# Substitutions at a nanobody interface with 14-3-3 epsilon

Target sequence: MGLKGDYHRYLAEFATGNDRKEAAENSLVAYKAASDIAMIELPPTHPIRLGLALNFSVFYYEILNSPDRACRLAKEAFDNAIAELDTLSEESYKDSTLIMQLLRDNLTLWTSDVQGDEYDIVAGSEIV

Starting nanobody sequence: QVQLVESGGGLVQAGDSLRLACAASGITGRIAHIGWFRQAPGKEREYIARIKWDSGSTYYADSVKGRYTISRDNAKNTAYLQMNSLKPEDTANYYCAALIIFRGSKYSGLRDYWGQGTQVTVSS

Modelled complex:
Amino acid sequence: MGLKGDYHRYLAEFATGNDRKEAAENSLVAYKAASDIAMIELPPTHPIRLGLALNFSVFYYEILNSPDRACRLAKEAFDNAIAELDTLSEESYKDSTLIMQLLRDNLTLWTSDVQGDEYDIVAGSEIV
Amino acid sequence: QVQLVESGGGLVQAGDSLRLACAASGITGRIAHIGWFRQAPGKEREYIARIKWDSGSTYYADSVKGRYTISRDNAKNTAYLQMNSLKPEDTANYYCAALIIFRGSKYSGLRDYWGQGTQVTVSS
């Protein structure tokens, strides 16, 4: 299969996504196209598919200022991988589980800013 | 700033060996893997080898399998490509690329970095 050759092509296309190049719309089109291909051709536990989802979610969060979409994308990728853990290979499981941890870490960071007030409802309300 | 610098290219005769090095500097995260690519004149770039940084697991394209060996020195953040039994068709510009895992205060992510390339010319 050419999937290992395509691994760096997918990453190179998304690493050239445009923190500095400006065209957020062009980067969004590129991410959507690559995501569609990865979801068709790769299992949810594949490190290329997971890595794409991670970077695409970061693009939503940092560039498009869309934390809701970033969280949904990261959570869907994480949950789909959890549902198919039996597709992990010994050759790639460390890469896959690492990226899954990064997805979860981002979700924790991104939702704790919103949920911080909610989790302190008892302590914060009673203190005041 | 992450930088990759290739070295070890040159002009050799068919049947000779060369050893390329890819030195990574400015690492602010962790290296996931380093790979080697080559591009001959008038051809598309070819992915030829990769080593996973932590496990040492390797991949080779069929065109180089059995002749090329990728290795790494984690302490020096350097990958090596030993090329044996070189043929004129191995003539190309050779590039290394690294996939870097970073963990930031606002998010974590993956980034790839590329070297400038080093020329290998194999004469008949």

The target was tyrosine 3-monooxygenase/tryptophan 5-monooxygenase activation protein, epsilon polypeptide 1 (14-3-3 epsilon), from Clupeocephala, possibly only one domain of it. The binder was a 124-residue nanobody. Residues are numbered sequentially along each chain, not by an antibody scheme. All structures and binding outcomes were computed from models, not measured.

The site was largely helical. The binder's CDR3 lay across a nonpolar surface that included target L54, V58, L98, L102 and W110, with the acidic E62 and D105 at its rim. CDR2 met target E91 and D95, and the framework rested near target K4 and H8. Each mutant was made from, and compared with, the best design so far, called the incumbent.

## The edge of CDR2 and the CDR3 core

Changing D to E at binder position 54 left the rank about the same. Neither version of this CDR2 residue held a steady contact with the target. The hydrogen bond from binder K52 to the backbone of target E91 disappeared at no evident cost, and the starting design remained the incumbent.

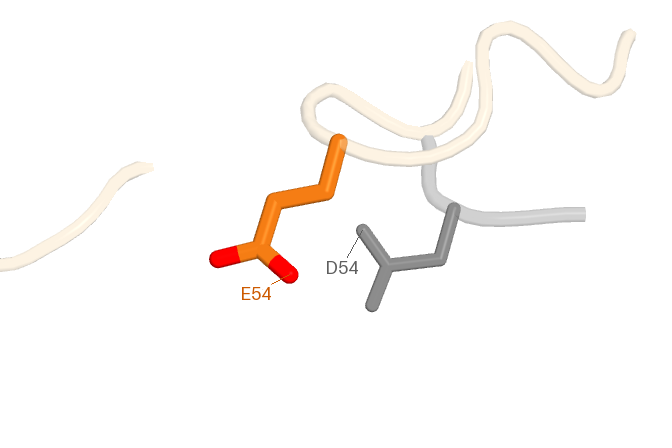
D to E at position 54, with the old side chain gray and the new one orange; target residues, blue in close-ups, are too distant to appear here. These views use one predicted model apiece and draw its polar contacts as dashes; the text goes by what most predictions agree on, which may be fewer bonds.

The mutant with Y to K at position 107 was a far poorer predicted binder. The tyrosine had rested against target V58, E62 and W110, whereas the lysine mutant could not be placed reliably. A flexible, charged chain probably could not replace the ring's broad surface, even with an acidic residue nearby.

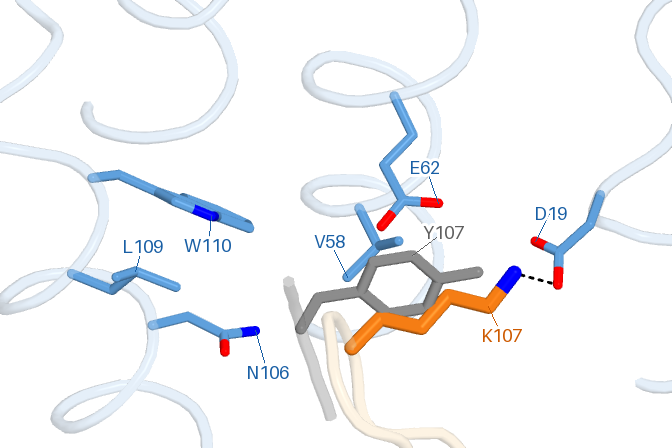
Y to K at position 107, shown with target residues including V58, E62 and W110.

Combining R to H at position 103, S to F at position 108 and L to G at position 110 made predicted binding far weaker. In the incumbent, R103 formed a salt bridge with target D105, S108 touched target L102, and L110 lay against target G51 and L54. The mutant had no dependable binding geometry, and the loss could not be assigned to any one substitution.

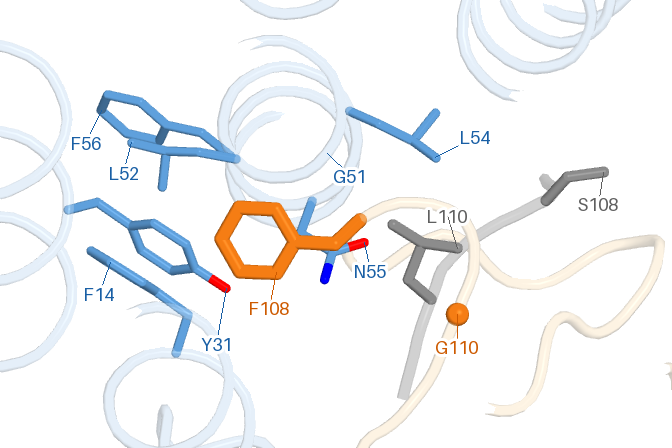
S to F at position 108 and L to G at position 110, overlaid on the earlier pose, with target residues including G51, L54 and N55.

On its own, L to N at position 110 ranked far lower. The leucine had paired nonpolar contact with a backbone hydrogen bond to target N55, and without it the modeled placement became uncertain. Asparagine offers the same backbone groups, so the likely cause was a polar amide in a hydrophobic spot.

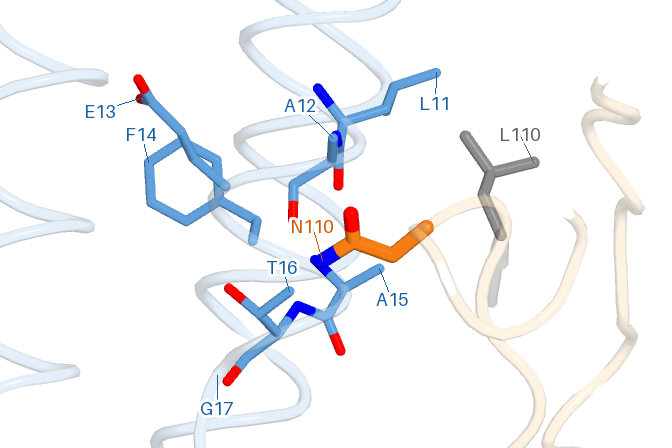
L to N at position 110, overlaid on the earlier pose, with target residues L11 through G17.

## The charged rim

A mutant carrying K to H at position 52, R to K at position 103 and K to Q at position 106 ranked lower. The binder shifted, and K103 kept the salt bridge to target D105 but not the arginine's contact with L102. H52 made a hydrogen bond to target D95 in place of a salt bridge. Q106 lost the bridge to target E62 and only grazed L109 and W110. Reduced charge pairing may have contributed, although the substitutions were not separated.

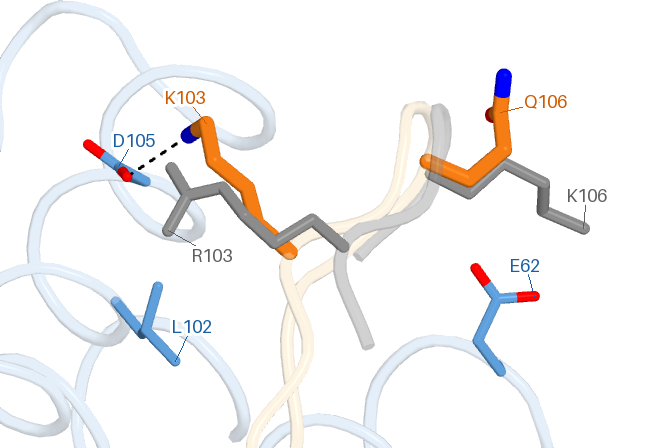
R to K at position 103 and K to Q at position 106, with target E62, L102 and D105.

Predicted binding was essentially unchanged by Y to F at position 59. Both rings leaned on target K4, which suggested that the hydroxyl added little. Binder L110 lost its contact with target G51, and the substitution was not retained.

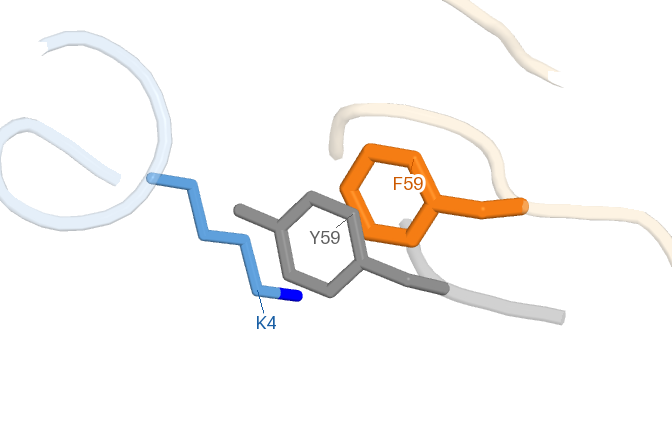
Y to F at position 59, beside target K4.

## CDR1 and the CDR3 tip

Together, H to M at position 33, Y to R at position 107 and S to Y at position 108 gave a far poorer predicted binder. H33 had only brushed target Y7 and H8, while Y107 lay against the helical surface and the S108 backbone bonded to target N106. No trustworthy arrangement emerged for the mutant. Given the earlier lysine result, losing the ring at 107 was a plausible cause, but not an isolated one.

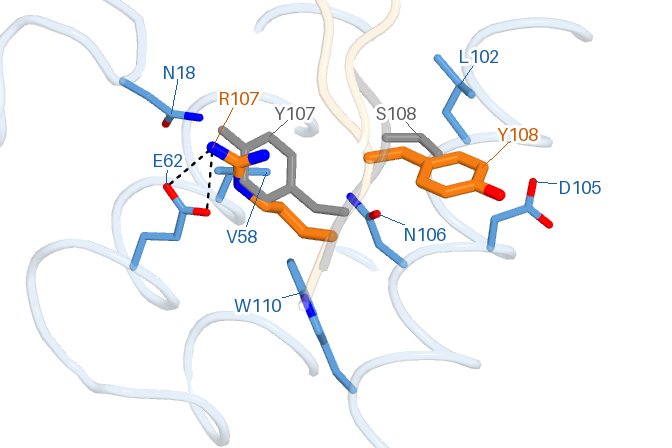
Y to R at position 107 and S to Y at position 108, with target residues including V58, E62, L102 and W110.

With G to F at position 104, the design ranked far lower. The glycine had made only glancing contact with target L109, so lost contacts did not explain why the mutant lacked a well-defined position. The loop may need glycine's small size or backbone freedom to turn here. The starting design was still the incumbent.

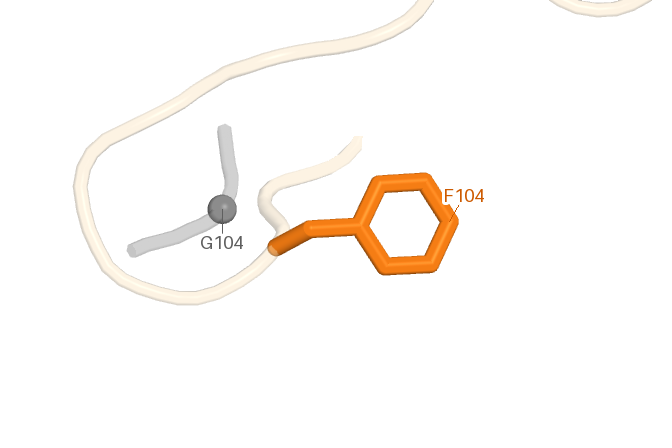
G to F at position 104, overlaid on the earlier pose, with no target residue near enough to draw.

## CDR2 and the flanks of CDR3

The combination of K to L at position 52, D to E at position 54 and G to Q at position 109 ranked higher and became the incumbent. L52 gave up the lysine's salt bridge and instead rested against target P47 and D95, while the E54 backbone formed a hydrogen bond to D95. Q109 reached target V58, where glycine had merely skimmed L54 and N55.

As the binder moved, its I101 gained contact with target L102, its Y107 with target Y61, and its R45 formed a salt bridge with target E13. Binder R103 left L102. A closer overall fit probably explained the gain. The substitution at 54 had been neutral alone, but the individual shares in this combination were unknown.

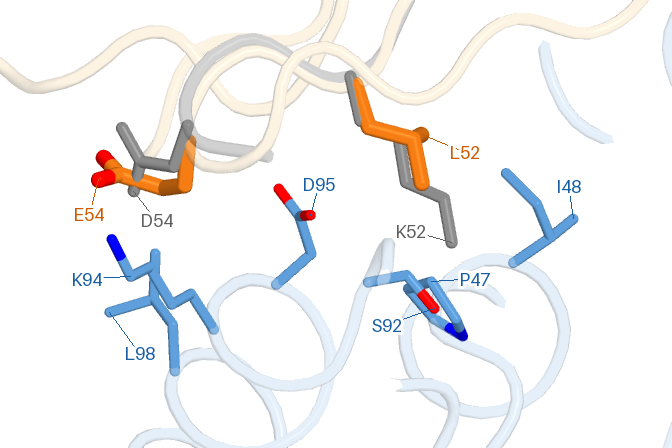
K to L at position 52 and D to E at position 54, with the old binder overlaid on the new pose near target residues including P47, K94 and D95.

Substituting R to S at position 111 made no appreciable difference to the rank and was not kept. The arginine's salt bridge to target D19 vanished, the binder shifted, and the bridge from binder R45 to target E13 also broke. These charge pairs apparently contributed little, as is common for salt bridges exposed to water.

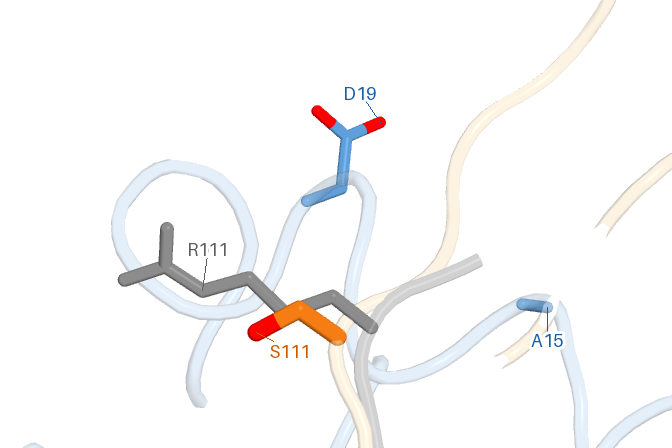
R to S at position 111, with target A15 and D19.

The mutant with S to N at position 105 ranked level with the incumbent, which stayed in place. Either side chain made only marginal contact with target L109. The bridge from binder R45 to target E13 was again lost without a clear penalty.

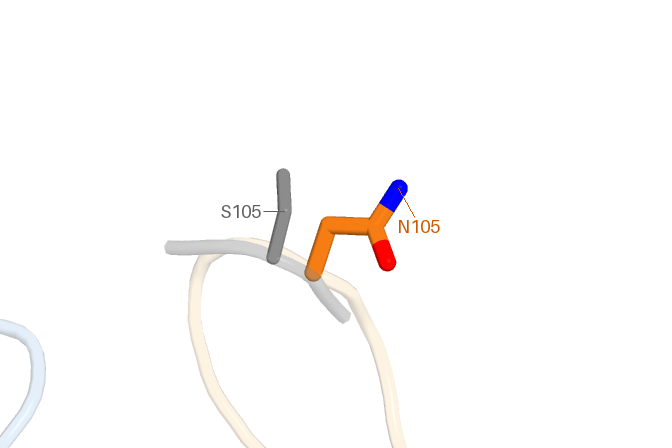
S to N at position 105, with no target residue within drawing range.

Predicted binding was stronger with S to D at position 55, and this substitution was carried forward. The serine had formed hydrogen bonds to target D95 and the backbone of E91, whereas the aspartate made a salt bridge with target K94. In the shifted complex, binder R50 took over the serine's former partners, bonding to the E91 backbone and pairing with D95, while binder L52 moved from D95 to K94. The gain likely came from matching both the positive and negative charges of this patch.

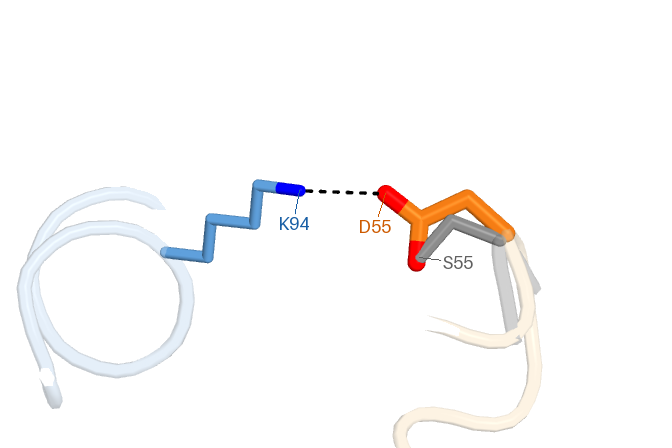
S to D at position 55, with the old binder overlaid on the new pose beside target K94.

## The leucine-rich surface and its surroundings

L to I at position 110 produced a comparable predicted binder, so leucine stayed. In the incumbent it touched target L54, I99 and L102, while isoleucine touched G51 and L54. Both kept the backbone hydrogen bond to target N55. Set against the asparagine result, this suggested that aliphatic character mattered more than exact branching.

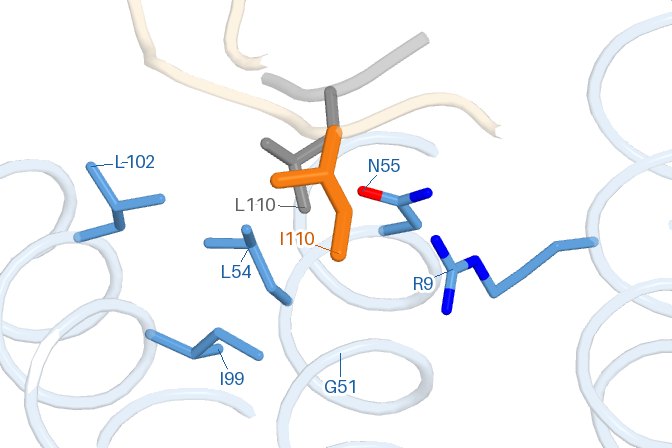
L to I at position 110, with target residues including G51, L54, N55 and I99.

Made alone, S to Y at position 108 ranked higher and joined the incumbent. The tyrosine preserved the backbone hydrogen bond to target N106 and laid its side chain against L102, D105 and L109. The binder shifted, losing the salt bridge from its R103 to target D105 and the contact from its Y107 to target Y61. The newly covered surface presumably outweighed those losses. Both earlier mutants with a ring at 108 had also replaced Y107 or L110, which may have masked any benefit.

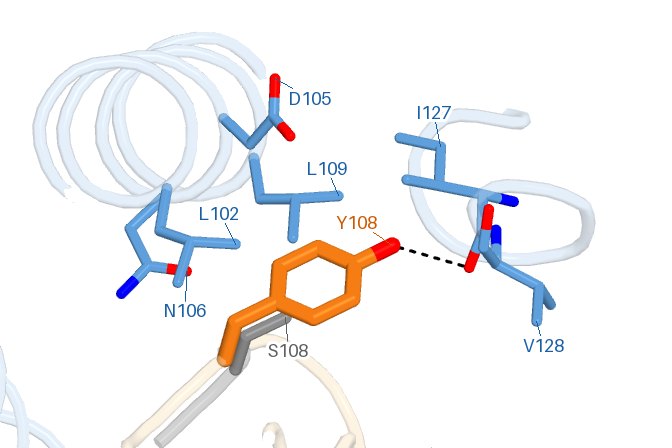
S to Y at position 108, with target residues including L102, D105, N106 and L109.

Introducing L to F at position 52, Y to W at position 59 and L to Y at position 110 left predicted binding far weaker. F52 touched target D95 as well as K94, and W59 kept the contact with target E91. Y110 retained target L54 and I99 and reached A15, T16 and G51, but exchanged the backbone hydrogen bond to N55 for a bond to the backbone of A15. The binder moved and gained other contacts, so the contacts alone did not explain the drop. The larger rings may have displaced it from a better fit, though none was tested singly.

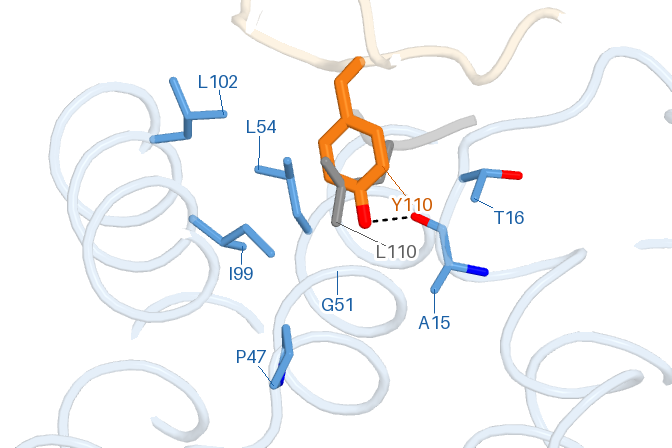
L to Y at position 110, with target residues including A15, T16, L54 and I99.

## The whole interface

The best design carried K to L at position 52, D to E at position 54, S to D at position 55, S to Y at position 108 and G to Q at position 109. It ranked far higher than the start, and its interface was predicted with confidence.

Final sequence: QVQLVESGGGLVQAGDSLRLACAASGITGRIAHIGWFRQAPGKEREYIARILWEDGSTYYADSVKGRYTISRDNAKNTAYLQMNSLKPEDTANYYCAALIIFRGSKYYQLRDYWGQGTQVTVSS

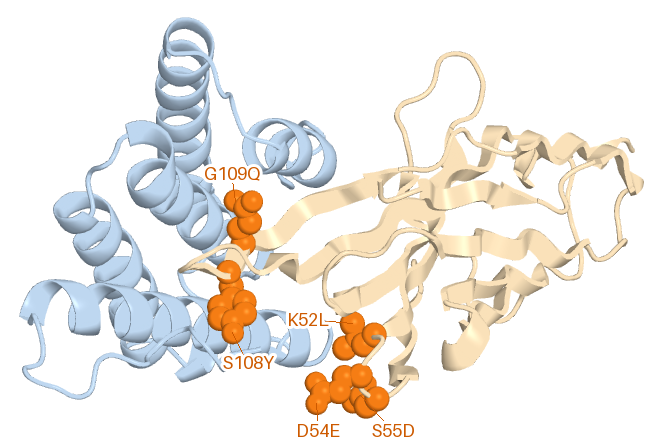
The final complex, with the target pale blue, the binder pale orange and the side chains that differ from the start as orange spheres.

The predictions favored a CDR3 that covered the target's nonpolar helical surface. This meant an aromatic residue at 107 against target V58 and W110, tyrosine at 108 over target L102 and L109, and leucine or isoleucine at 110 beside target L54. Binder I101 and Q109 extended that cover, and the loop's backbone bonded to target N55, N106 and W110. In CDR2 they favored complementary charges, with an acidic residue at 55 facing target K94 and binder R50 facing target D95, alongside leucine at 52.

The substitutions tried singly at 54, 59, 105 and 111 mattered little. The predictions disfavored a basic residue at 107, a small polar residue at 110, a bulky replacement for G104, and simultaneous enlargement of positions 52, 59 and 110.